The target is the RRQRL motif-containing zinc-binding protein from Saccharopolyspora, or possibly one domain of it.

Target sequence: MYDQAQRTLTNVELWDGRNVWCHGRIDGLPAFKWGQAPAGLATLAQLHAATPKLQRRRGQDPYAVLFWWSRRFGRRTANLYRVDQAVPAQPMTPRRHEALFKAYLAHFICRSCGQEQAEYLPTTTWMCPACAKAAGTWEIAA

Starting binder sequence: DFPYLGMDPDEMMQFLDYLMSLFEKYGGSPRQVRKVEEVQEHLEENGMDEEFEEDFMDIIRELRELARSYR

All structures and outcomes described here are computed rather than measured, and real binding may differ.

## Mutant 1

The L5V variant is predicted to bind much less tightly than the running best, the starting design. L5, in the binder's opening loop, rests against target L100 and Y104. The shorter, β-branched valine may not reach this hydrophobic surface, although the mutant yields no reliable pose to confirm this.

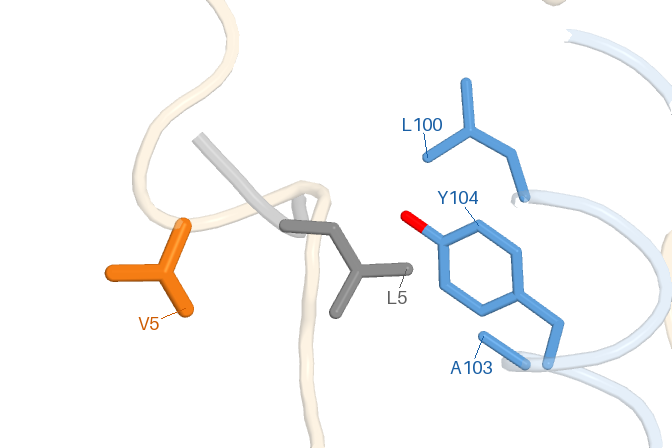
L5V laid onto the earlier design's pose, with the old side chain in gray, the new one in orange and target L100, A103 and Y104 in blue. Each close-up shows one of several predicted models, with close polar atoms joined by dashes; the discussion ignores those that don't recur across predictions.

## Mutant 2

Relative to the running best, F15L+E44R gives a poorer predicted binder. F15, in helix 1, touches target L100 and Y104, while E44, in helix 2, hydrogen-bonds to target T43 and the A45 backbone. Leucine removes a ring and arginine reverses a charge, but the mutant's placement is uncertain and neither change can be singled out.

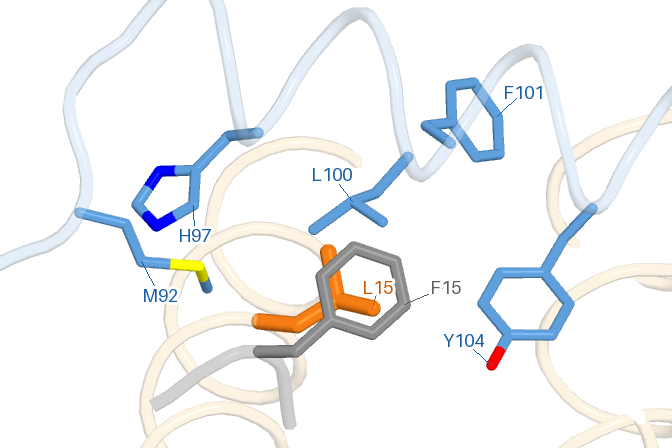
F15L with target M92, H97, L100, F101 and Y104.

## Mutant 3

In predicted binding, D10S is about on par with the running best and is not kept. D10, in helix 1, touches target Q55 and forms a salt bridge with target R56. Serine only grazes target H48, Q55 and A89, so the salt bridge appears dispensable in this design.

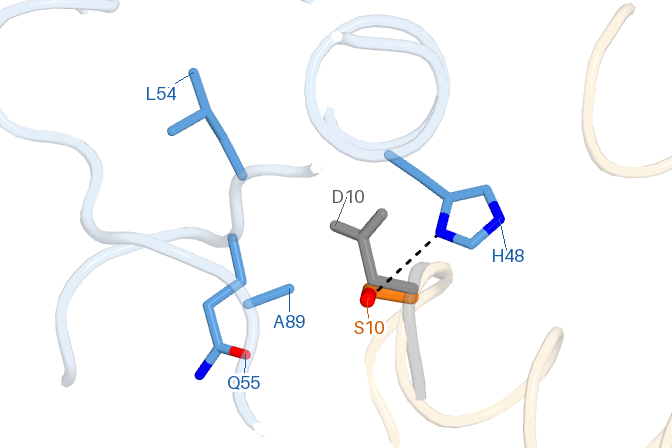
D10S, with the old binder laid onto the new pose, beside target H48, L54, Q55 and A89.

## Mutant 4

As a variant of the running best, F15H is a stronger predicted binder, and it is carried forward. Where phenylalanine meets target L100 and Y104, histidine touches target L100 and H97 and hydrogen-bonds to H97. A polar ring probably suits this border between hydrophobic and polar surface. Elsewhere, binder E53 and M57 gain contacts with target Y120 and H107, respectively.

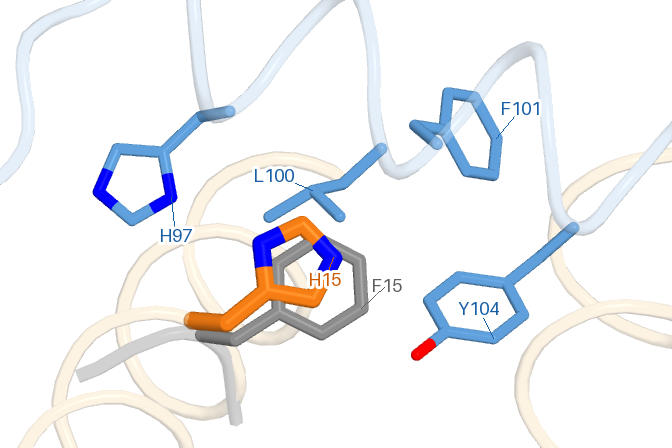
F15H with target H97, L100, F101 and Y104.

## Mutant 5

With D10E+E11K, the binder is expected to bind far less avidly. In the running best, these helix 1 residues form salt bridges with target R56 and R96, respectively. Lysine may be repelled by R96, and the longer glutamate may fit poorly near R56. The mutant has no dependable pose, and the effects cannot be separated.

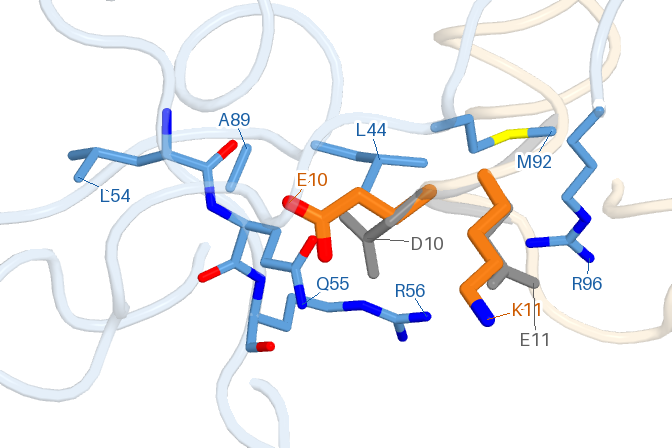
D10E+E11K laid onto the earlier design's pose, with target L44, L54, Q55, R56, A89, M92 and R96.

## Mutant 6

The modelled complex with D10F is much weaker than that of the running best. Phenylalanine lies against target H48, Q55 and A89 without the R56 salt bridge, and binder M13 loses contact with target A45 and H48. Because serine is tolerated at position 10, the ring's bulk is a likelier cause than the missing charge.

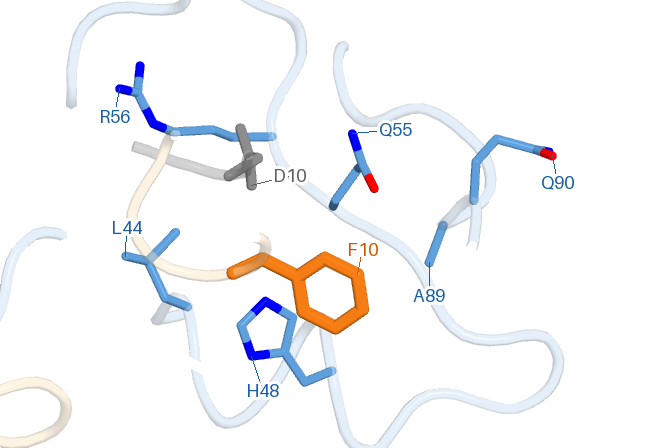
D10F with target L44, H48, Q55, R56, A89 and Q90.

## Mutant 7

M13F makes a better predicted binder and joins F15H in the running best. Both side chains at this helix 1 position touch target L44, A45 and H48, but the rigid ring may cover that patch more fully. Binder D10 gains a hydrogen bond to target H48 as binder D17 loses its own, and binder E44 gains one to the target L44 backbone.

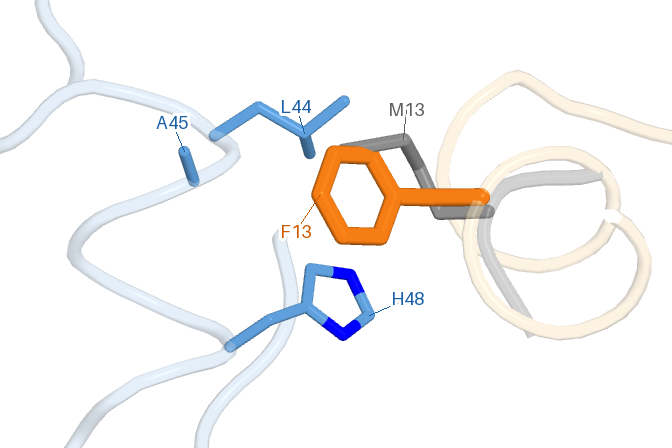
M13F with target L44, A45 and H48.

## Mutant 8

On this new background, D10F is predicted to be far inferior to the running best. Aspartate now hydrogen-bonds to target H48 and the R56 backbone, in addition to its salt bridge. Phenylalanine only leans against target H48 and Q55. Binder F13 also loses target L44, and binder Q14 its bond to the target Q90 backbone, suggesting that the ring displaces its neighbors.

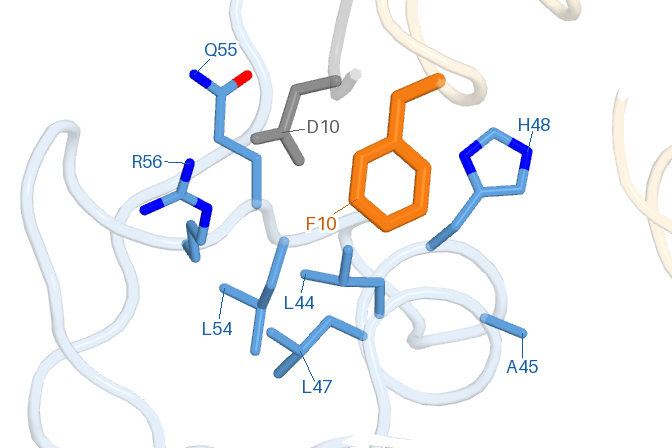
D10F with target L44, A45, L47, H48, L54, Q55 and R56.

## Mutant 9

D10F+Q14E is computed to be a much weaker binder than the running best. F10 again gives up aspartate's polar bonds. Binder Q14, one helical turn along, hydrogen-bonds to the backbone of target Q90 and M92, whereas glutamate keeps only the M92 bond. D10F alone already carries a large predicted penalty, so the share due to Q14E is unclear from this pair.

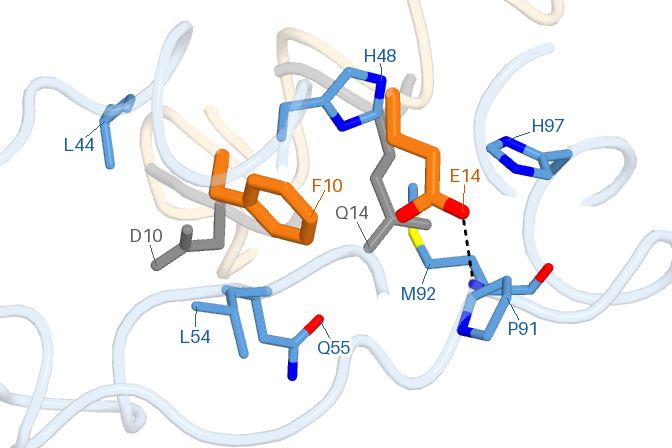
D10F+Q14E with target L44, H48, L54, Q55, P91, M92 and H97.

## Mutant 10

With L19E, predicted avidity for the target falls sharply. L19, in helix 1, sits against the ring of target F101. A carboxylate there would probably shed water without finding a compensating partner, though the mutant cannot be placed on the target with any certainty.

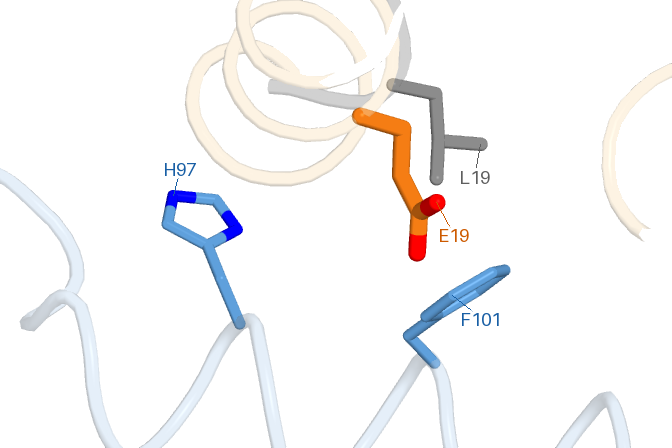
L19E laid onto the earlier design's pose, with target H97 and F101.

## Mutant 11

The V33L variant is predicted to bind about as tightly as the running best and is not retained. Neither valine nor leucine at this helix 2 position touches the target consistently, which may explain the tolerance. Binder M57 gains a contact with target Y104, to no evident benefit.

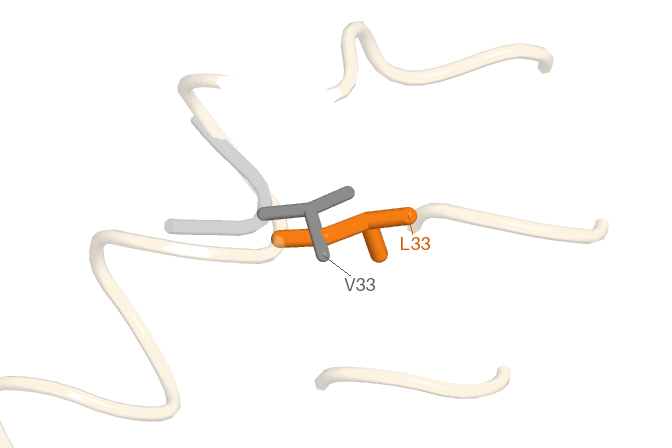
V33L, with no target residue close enough to be drawn.

## Mutant 12

Relative to the running best, P3L+E44N makes a better predicted binder, and both changes are carried forward. In the opening loop, P3 only brushes target Y104 and H107, whereas L3 hydrogen-bonds to Y104 through its backbone. Binder F2 also gains contact with target T123.

In helix 2, N44 keeps glutamate's hydrogen bonds to the backbone of target L44 and A45 but loses target T43 and A78, and binder E41 loses a salt bridge with target R76. A better-seated loop or a shorter, neutral residue 44 could each account for the gain.

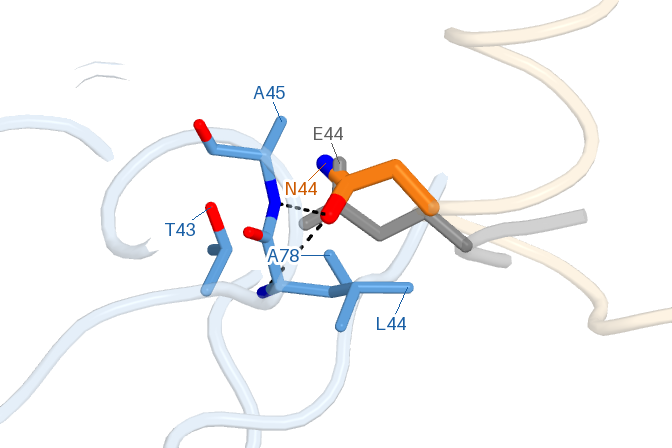
E44N with target T43, L44, A45 and A78.

## Mutant 13

In predicted binding, D10F is inferior to the updated running best. The ring touches target H48 and Q55 but cannot reproduce aspartate's bonds to target H48 and R56. New contacts from binder H15 and M57 to target Y104 apparently do not compensate.

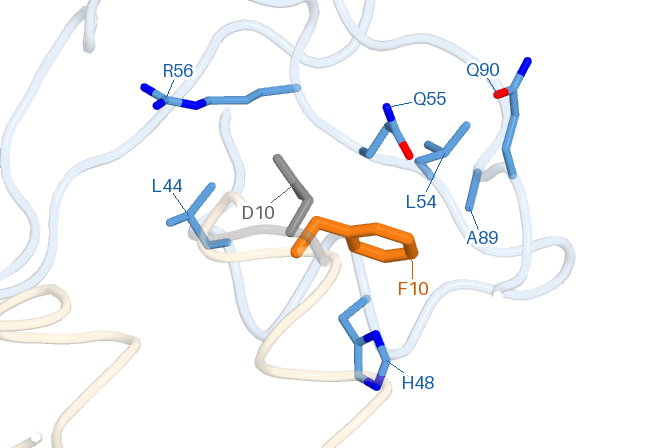
D10F with target L44, H48, L54, Q55, R56, A89 and Q90.

## Mutant 14

As a variant of the running best, Q14E alone is a far weaker predicted binder. Glutamate touches target P91, M92 and H97 and keeps the M92 backbone bond, but loses the bond to the Q90 backbone. A likely reason is that glutamine's amide can donate a hydrogen bond to a backbone carbonyl, which a carboxylate cannot. Farther away, binder E53 loses its hydrogen bond to target Y120.

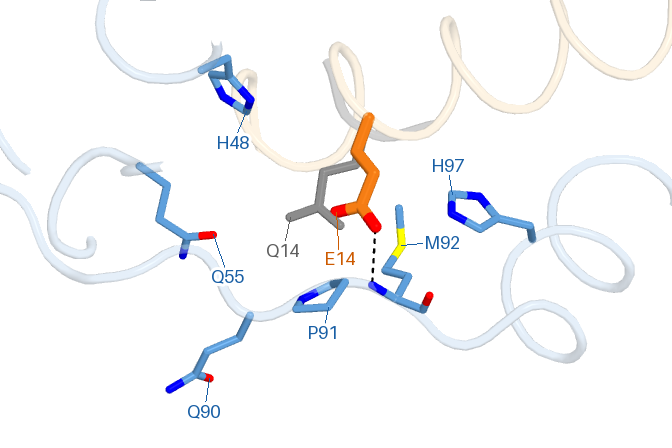
Q14E with target H48, Q55, Q90, P91, M92 and H97.

## Mutant 15

With R68H, the binder is expected to bind much less avidly. R68, near the end of helix 3, forms a salt bridge with target E116, which the shorter, largely neutral histidine replaces with a hydrogen bond. Binder E53 also loses contact with target Y120, and binder F2 with target T123. Arginine's charge and reach may help anchor this side of the interface.

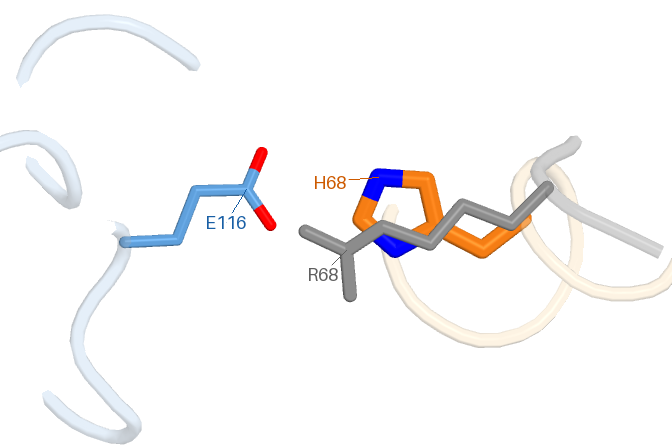
R68H with target E116.

## Mutant 16

The modelled complex with L63A is about as tight as that of the running best, which stays unchanged. Alanine at this helix 3 position still touches target F101, although binder I60 loses contact with target F108. Leucine's extra bulk therefore seems to add little.

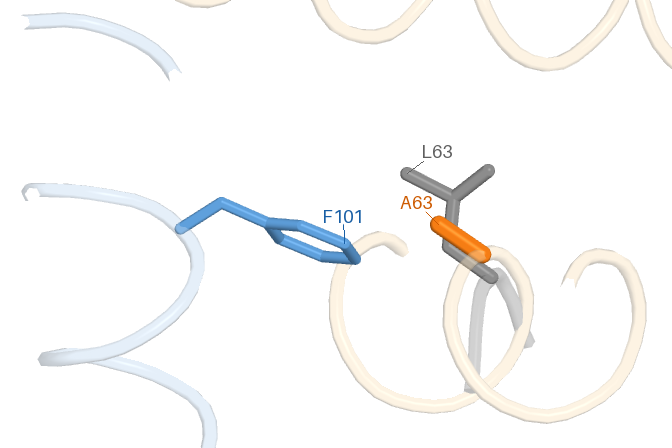
L63A with target F101.

## Mutant 17

M7L gives a roughly equivalent predicted binder and is not adopted. M7, in the opening loop, spans target M92, L100 and Y104, while leucine reaches only L100. Binder L3 and L5 gain contacts with target H107 and A103, respectively, and the backbone bond to target Y104 passes from binder L3 to Y4. These adjustments may offset the loss.

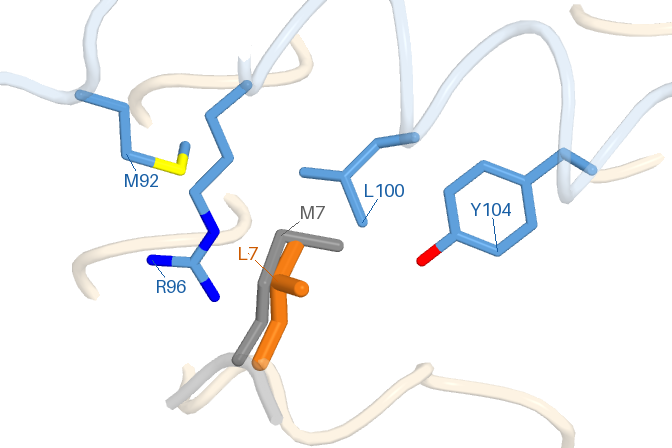
M7L with target M92, R96, L100 and Y104.

## Mutant 18

In predicted binding, M7L+D10F is inferior to the running best. L7 again touches only target L100, and F10 trades aspartate's polar bonds for contact with target H48, L54, Q55 and A89. On this background M7L alone is about neutral and D10F alone is unfavorable, so D10F probably accounts for the decline.

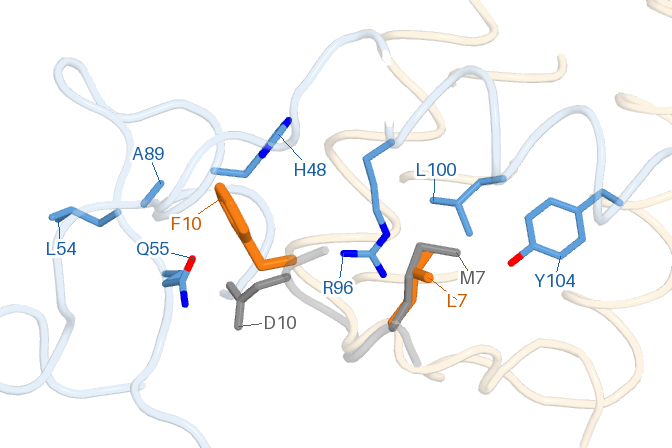
M7L+D10F with target H48, L54, Q55, A89, R96, L100 and Y104.

## Final design and target preferences

The best design overall is mutant 12, which carries P3L+M13F+F15H+E44N. It has a confidently modelled interface and is predicted to bind far better than the starting design.

Final binder sequence: DFLYLGMDPDEMFQHLDYLMSLFEKYGGSPRQVRKVEEVQEHLNENGMDEEFEEDFMDIIRELRELARSYR

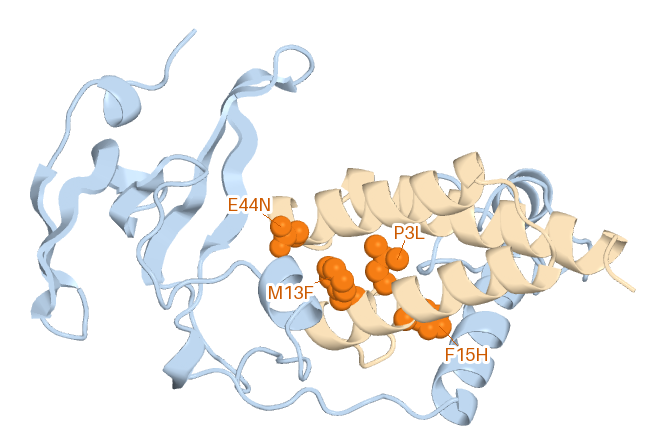
The whole final complex, with the target in pale blue, the binder in pale orange and side chains that differ from the start as orange spheres.

The predictions favor hydrophobic cover for the target helix bearing L100, F101, Y104 and F108. Binder L5, M7, L19, L22, F56 and I60 supply it. Leucine is preferred to valine at position 5 and to glutamate at 19, whereas leucine at 7 and alanine at 63 are tolerated. Against target L44, A45 and H48, phenylalanine at binder position 13 is favored over methionine.

Around this surface, the predictions favor matched polar groups: histidine at binder position 15 for target H97, glutamine at 14 for the target Q90 and M92 backbone, and arginine at 68 for target E116. Position 10 suits a small polar residue, with aspartate engaging target H48 and R56. Binder L3 and N44 are supported only as a pair, and the salt bridges from binder E11, E45, R61 and R64 are not tested individually.

The single changes to avoid are phenylalanine at 10, glutamate at 14 or 19, valine at 5 and histidine at 68. The pairs D10E+E11K and F15L+E44R, each of which reverses a charge, are also predicted to weaken binding.